# Binding a helix and strand surface of carbonic anhydrase

This site on carbonic anhydrase mixes greasy and charged chemistry. A helix presents proline and leucines, a loop beside it carries lysine and arginine, and a neighboring strand sets a phenylalanine among charged residues. A binder has to cover the nonpolar parts while accommodating the charges around them.

Target sequence: MKRTVVEKKALVITSLQGDLDPTILLITKRKPEELMIINTFGGLISQPYGCIIRSIIMAAYYENIKEIYVIGEETSHEHAVNAKDLLKKISDSGITEKTIETLDYIKVVEKNIETWLIGPQDIKEIIKKNIELIQKHPLMPQSINVFGFITNSEAKEFTSIK

Starting design, a 71-residue minibinder: MSEEKVMEIYRLLMRAKNKEARKRLLYALFFLAYMGLSVREFLDDARRVMEEYGVEPSGEIDFDELERLVN

A model of the two together, with the target as the first chain:
């Protein structure tokens, strides 16, 4: 057998393209094959009991994951979505404001559709919110260590966040 | 290697504007810092990448500065 199963050591929550940046290796100090990656638009976890959180919980129990890294890029356009631009794109696709009003009325999400899609405008707030959702989830083992990091390609640095 | 030294080298390598050059330089830094790549091997790899992508002639990264920083 030439192939060895590599044990996963950490889980990374990051933006859609966030795992293409080797900066995550410098942050986690793990080889790529030791990482489980979950990519989300803007790095946001928008549902406290959705599929992303389910996957994190199951990884904590079944994949021997003890470390979770929540990593966001400060200069990314993924997280700083303009609400007016989003609403125009939705309208241009043929979806009316009535549809959004209906979804808000029946409360398919906790706050409203716009807030759910866009999330906080500040990457620091996104990271803090994600950490809180993971750490405070009733089914998350308390032994899990959750770390937050911001990368900034313009300032050429990465820093930890609590 | 200290976390402070890693950050200093990171800042220097991030001056490279070409995305692929930057990726390759950061991979080399990861191996230098955490995977046992020697300083000599790192500098050889970095020089090759910088030459391939024209990073030094463009004024983005000075190889002598990089060499002094890792030594």
């Amino acid at each position: 057998m030439k192939r060895t199963v590599v044990e996963k050591k950490a889980l990374v929550i990051t933006s859609l393209q966030g795992d293409l940046d080797p900066t995550i290796l410098l942050i986690t100090k793990r080889k790529p094959e030791e990482l489980m990656i979950i990519n989300t638009f803007g790095g946001l976890i928008s549902q406290p009991y959705g599929c992303i959180i389910r996957s994190i919980i199951m990884a904590a129990y079944y994949e021997n994951i003890k470390e979770i890294y929540v990593i966001g890029e400060e200069t990314s356009h993924e997280h700083a979505v303009n609400a007016k631009d989003l609403l125009k794109k939705i309208s241009d696709s043929g979806i009316t404001e009535k549809t959004i009003e209906t979804l808000d009325y029946i409360k398919v999400v906790e706050k409203n559709i716009e807030t759910w899609l866009i999330g906080p405008q500040d990457i620091k707030e996104i990271i803090k919110k994600n950490i809180e959702l993971i750490q405070k989830h009733p089914l998350m083992p308390q032994s899990i260590n959750v770390f937050g990091f911001i990368t900034n390609s313009e300032a050429k640095e990465f820093t930890s966040i609590k | 290697m200290s976390e402070e030294k890693v950050m200093e080298i990171y800042r220097l390598l991030m001056r490279a504007k070409n995305k692929e050059a930057r990726k390759r330089l950061l991979y080399a830094l990861f191996f230098l810092a955490y995977m046992g790549l020697s300083v000599r091997e790192f500098l050889d790899d970095a020089r090759r990448v910088m030459e391939e992508y024209g990073v030094e002639p463009s004024g983005e990264i000075d190889f002598d500065e990089l060499e002094r920083l890792v030594n």

The structures and binding changes described for each variant are computed, not measured. The binder faces the target with its first two helices, and each step is built on the running best and compared with it.

## Helix 2 and the target's basic loop

Step 1 changes R to H at position 11, Y to W at position 27 and F to L at position 30: a far worse binder in the prediction. In the start, binder R11 lies against target K156, Y27 against target P22 and L25, and F30 against target L25, K29, R30 and K31. The variant has no reliable pose, so its contacts are unknown and the starting design stays.

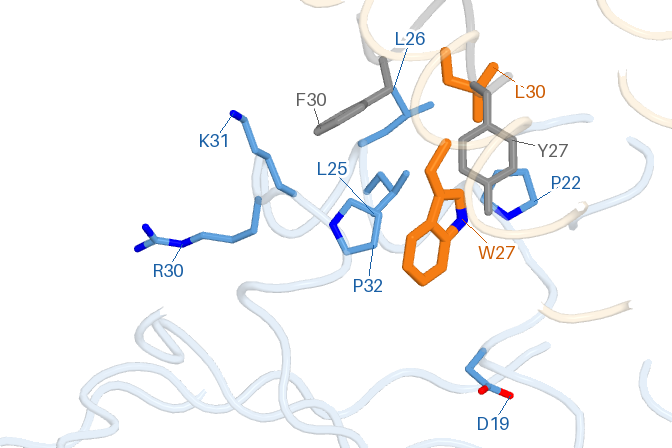
F to L at position 30 and Y to W at position 27 near target P22, L25 and R30, with old side chains gray, new ones orange and target residues blue. Throughout, dashed lines are the polar contacts of just the one model drawn; only those that persist from model to model count as bonds in the text.

Step 2 makes M to D at position 14, F to I at position 30 and M to E at position 35. Together these probably lower predicted affinity sharply, and no dependable complex emerges. The binder's methionines had rested on target S153 and K156 (M14) and K31 (M35). Nearby lysines are evidently no guarantee that acids will fit, although the ring at position 30 is also lost again.

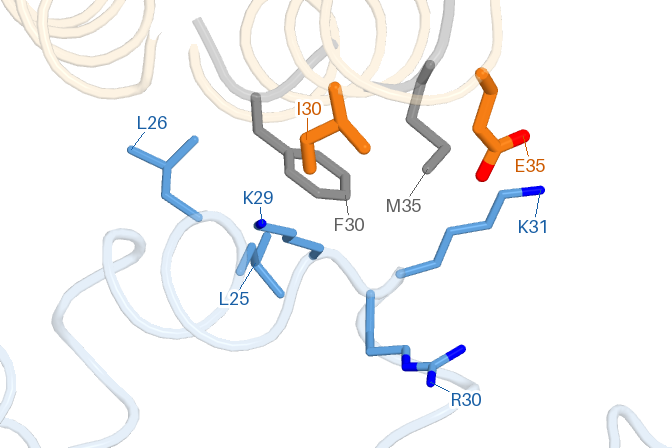
F to I at position 30 and M to E at position 35, with target L25, K29, R30 and K31.

Step 3 combines R to K at position 15, F to Y at position 30 and F to L at position 31; the variant is predicted to bind more strongly than the running best. Binder K15 still touches target K156, and position 31 has no steady target contact either way. Binder Y30 now packs with target L25, L26 and R30, leaves K29 and K31, and hydrogen bonds to the R30 backbone. A ring with a polar tip plausibly suits this border between helix and loop, though it is not tested alone. All three substitutions carry forward.

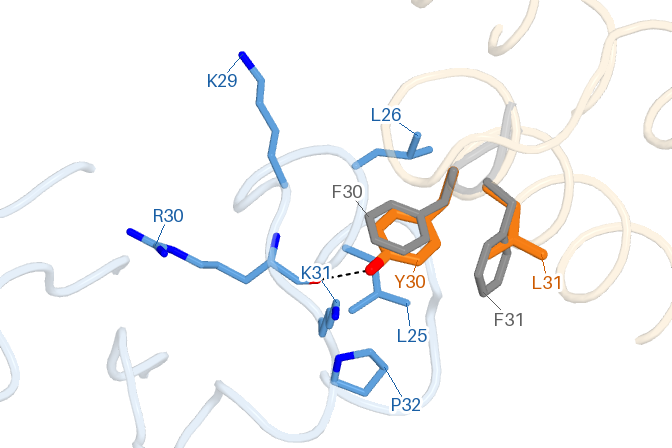
F to Y at position 30 and F to L at position 31, with target L25, L26, K29 and R30.

## Helix 1 and the target's strand

Step 4 brings M to K at position 7, L to M at position 37 and I to V at position 61: a better binder, as modelled. Binder M7 had leaned on target E157 and F158; K7 packs against F158 and hydrogen bonds to its backbone. Lysine's carbon chain and terminal amine can serve both roles, which may explain the gain, but the two loop substitutions, without steady target contacts, could also contribute. This becomes the running best, in which binder R11 also forms a salt bridge with target E157.

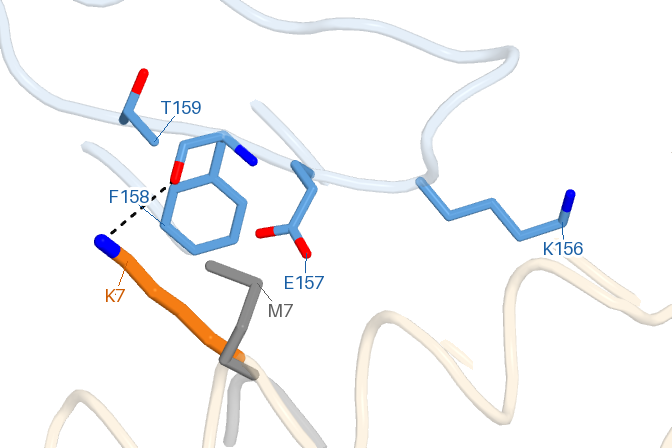
M to K at position 7, beside target E157, F158 and T159.

In step 5, Y to L at position 10, R to H at position 11 and L to Q at position 26 are predicted to cut affinity steeply, leaving no trustworthy pose. Binder Y10 spans both halves of the site, hydrogen bonding to target T23 and packing with T23, L26, K156, E157 and F158. Leucine has neither its reach nor its hydroxyl, and glutamine puts a polar group where the binder met target P22.

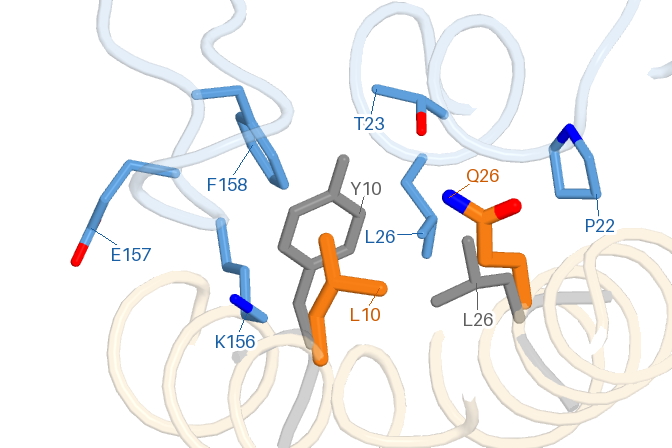
Y to L at position 10 and L to Q at position 26, laid onto the earlier pose near target P22, T23 and F158.

## Around target K29 and away from the interface

With E to H at position 3, L to Y at position 26 and Y to K at position 34, step 6 is expected to bind far less strongly than the running best. It cannot be placed with confidence. Binder E3 had formed a salt bridge with target K29, and Y34 had covered target L26 and K29. Removing the acid while adding a lysine may make this patch repulsive.

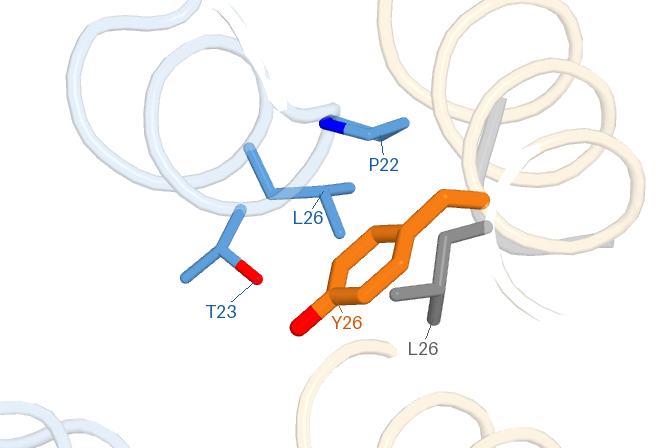
L to Y at position 26, laid onto the earlier pose with target P22, T23 and L26.

Step 7 tries L to V at position 12, E to R at position 67 and N to Q at position 71: essentially no change in predicted binding. None of these positions steadily touches the target before or after. Binder R11 loses its packing on target K156 without apparent cost, and the running best is retained.

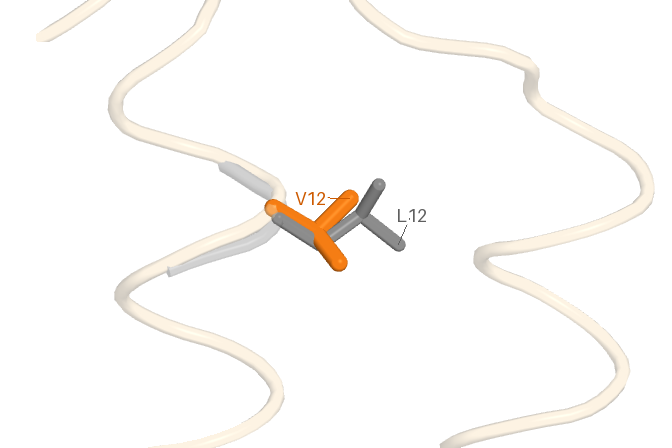
L to V at position 12, with no target residue close enough to draw.

Step 8, with E to D at position 3, L to F at position 29 and Y to F at position 34, probably lowers affinity, according to the model. Binder D3 keeps the salt bridge to target K29, F29 still meets target L26, and F34 still covers both. With the same partners throughout, the contacts do not explain the loss, and the substitutions are dropped.

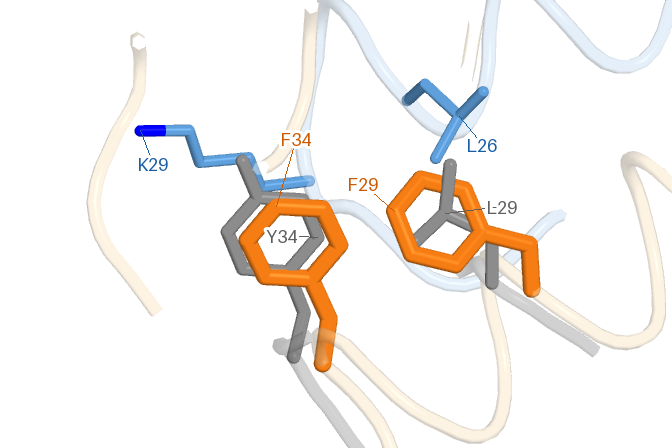
Y to F at position 34 and L to F at position 29, against target L26 and K29.

## The flanks at target P22 and K156

Step 9 introduces R to H at position 11, L to P at position 26 and Y to F at position 27; modelled binding is much weaker than for the running best, with no settled pose. Histidine is shorter than arginine and mostly neutral, a poor partner for target E157. Proline may also distort helix 2 where it meets target P22.

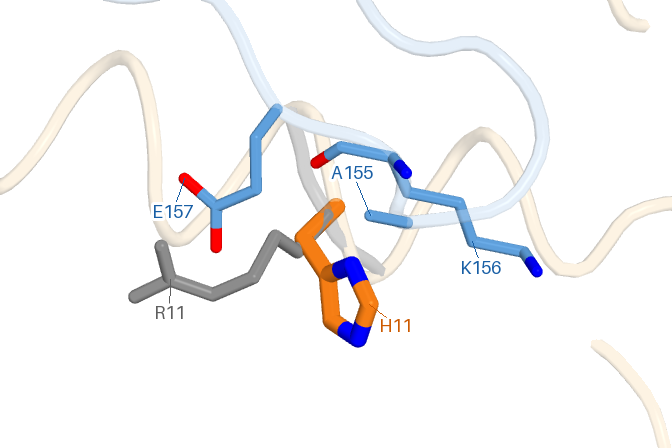
R to H at position 11, laid onto the earlier pose near target K156 and E157.

Step 10 uses E to D at position 3, K to A at position 7 and M to E at position 14: a much worse predicted binder, with no credible placement. Aspartate still reached target K29 in step 8, so suspicion falls more on the other two. Alanine cannot make the side-chain hydrogen bond to target F158, and glutamate brings charge near target E157.

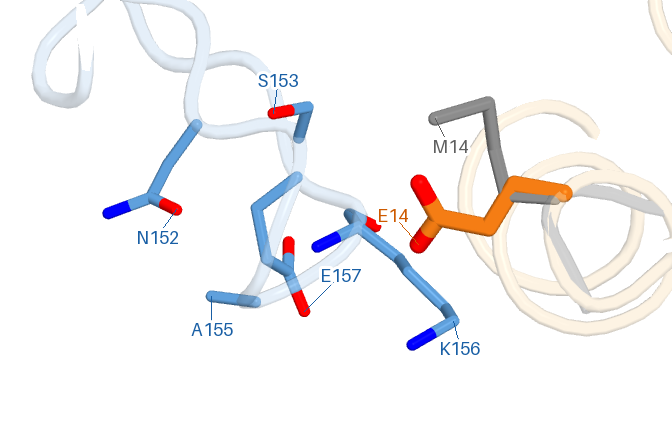
M to E at position 14, laid onto the earlier pose with target S153, K156 and E157.

## The start of helix 1

In step 11, E to W at position 3, R to W at position 11 and K to Y at position 23 likely reduce computed affinity heavily. No reliable complex results. The binder gives up the charges that paired with target K29 and E157, along with the lysine lying on target P22, and the added rings apparently do not compensate.

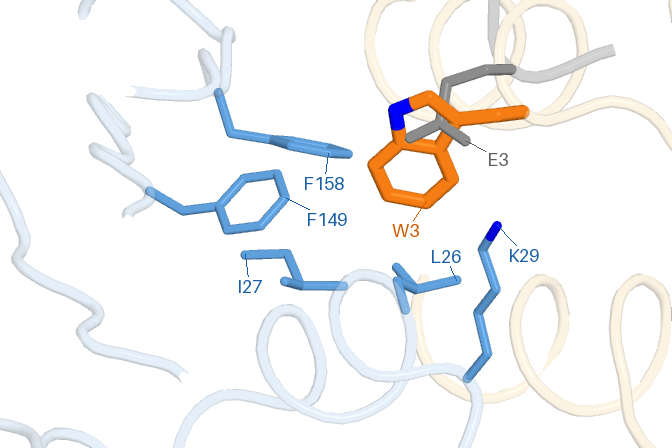
E to W at position 3, near target L26, K29 and F158.

Step 12 makes E to Y at position 3, V to I at position 6 and K to Y at position 7; the variant is predicted to bind far more weakly than the running best, and its pose is uncertain. Binder V6 only grazes target L26. The likelier costs are the salt bridge to target K29 and lysine's hydrogen bond to the target F158 backbone.

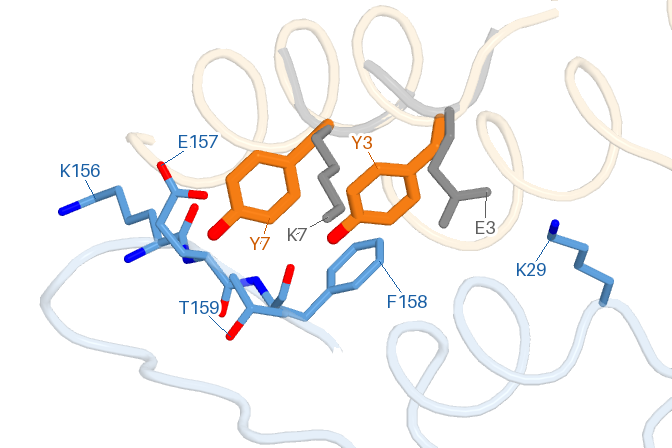
E to Y at position 3 and K to Y at position 7, laid onto the earlier pose near target K29 and F158.

## Across the target's helix and strand

Step 13 takes L to R at position 26, Y to W at position 27 and Y to W at position 30: a far worse binder by prediction, without a usable pose. The original binder residues cover target P22, L25 and L26. A charge and two larger rings may fit that nonpolar surface badly, and tryptophan lacks tyrosine's hydroxyl.

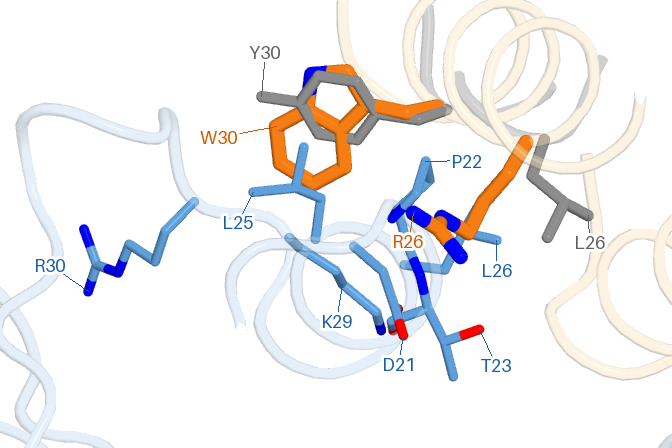
Y to W at position 30 and L to R at position 26, laid onto the earlier pose with target P22, L25 and R30.

Step 14, with E to H at position 3, M to E at position 14 and Y to V at position 34, is expected to weaken affinity greatly. No convincing pose remains. Target K29 stands to lose both its acidic partner and its aromatic cover, while an acid again replaces the methionine beside target S153.

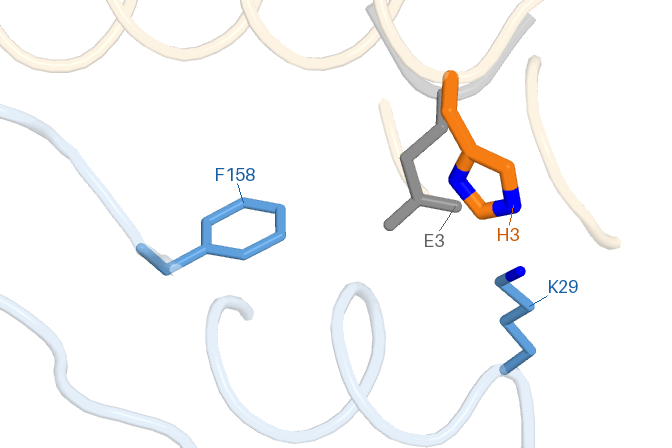
E to H at position 3, laid onto the earlier pose with target K29 and F158.

Step 15 combines Y to N at position 10, R to H at position 11 and M to Q at position 14; predicted binding falls far below the running best, with no dependable pose. All three binder residues had touched target K156. Smaller or more polar replacements probably leave this stretch poorly covered.

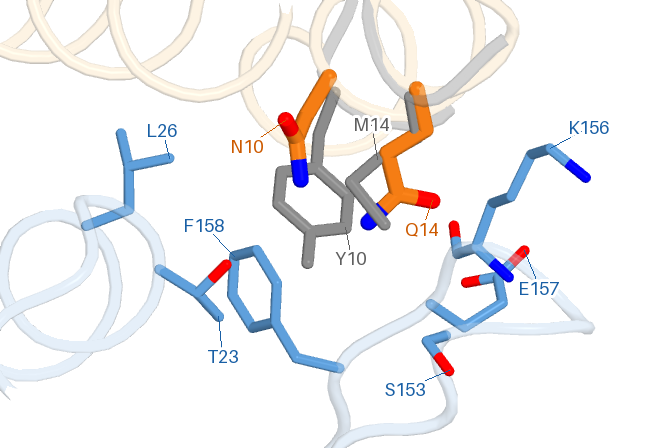
Y to N at position 10 and M to Q at position 14, laid onto the earlier pose near target T23, S153 and K156.

Step 16 changes Y to K at position 10, L to M at position 26 and Y to W at position 30: a much worse binder as computed, with its placement unresolved. Methionine is a mild change, so losing the two tyrosines that hydrogen bond to target T23 and the R30 backbone seems the likelier cause.

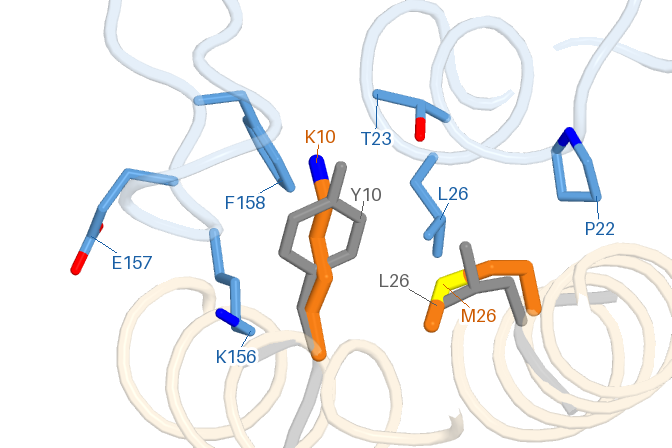
Y to K at position 10 and L to M at position 26, laid onto the earlier pose near target P22, T23 and F158.

## What the target asks of a binder

The best design overall is that of step 4, which includes the step 3 substitutions. It has a confidently modelled interface and is predicted to bind better than the start.

Final design: MSEEKVKEIYRLLMKAKNKEARKRLLYALYLLAYMGMSVREFLDDARRVMEEYGVEPSGEVDFDELERLVN

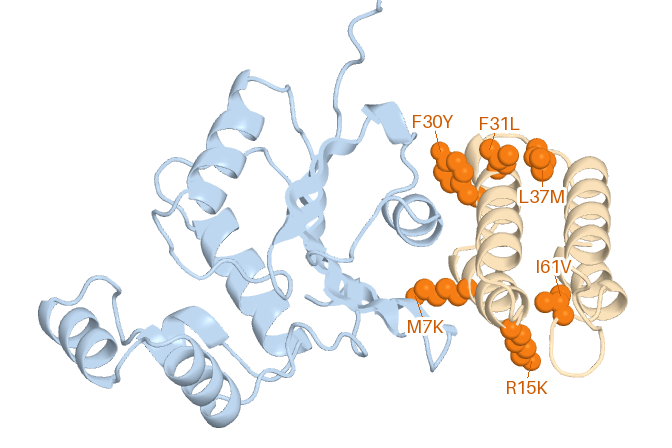
The final complex, target pale blue and binder pale orange, with side chains that differ from the start as orange spheres.

Every step changes three residues, so preferences at single positions are inferences. The predictions favor tyrosines at binder positions 10 and 30, each pairing broad packing with a hydrogen bond, and lysine at position 7 for the target F158 backbone. They favor binder E3 and R11 opposite target K29 and E157. Binder L26, Y27, L29 and Y34 cover the target's helix, while M14 lies along target S153 and K156.

The predictions argue against removing those salt bridges, placing acidic or amide side chains at binder position 14, or substituting tryptophan at the interface. They also favor keeping leucine at binder position 26 and a ring of phenylalanine or tyrosine size at position 30, preferably with the hydroxyl.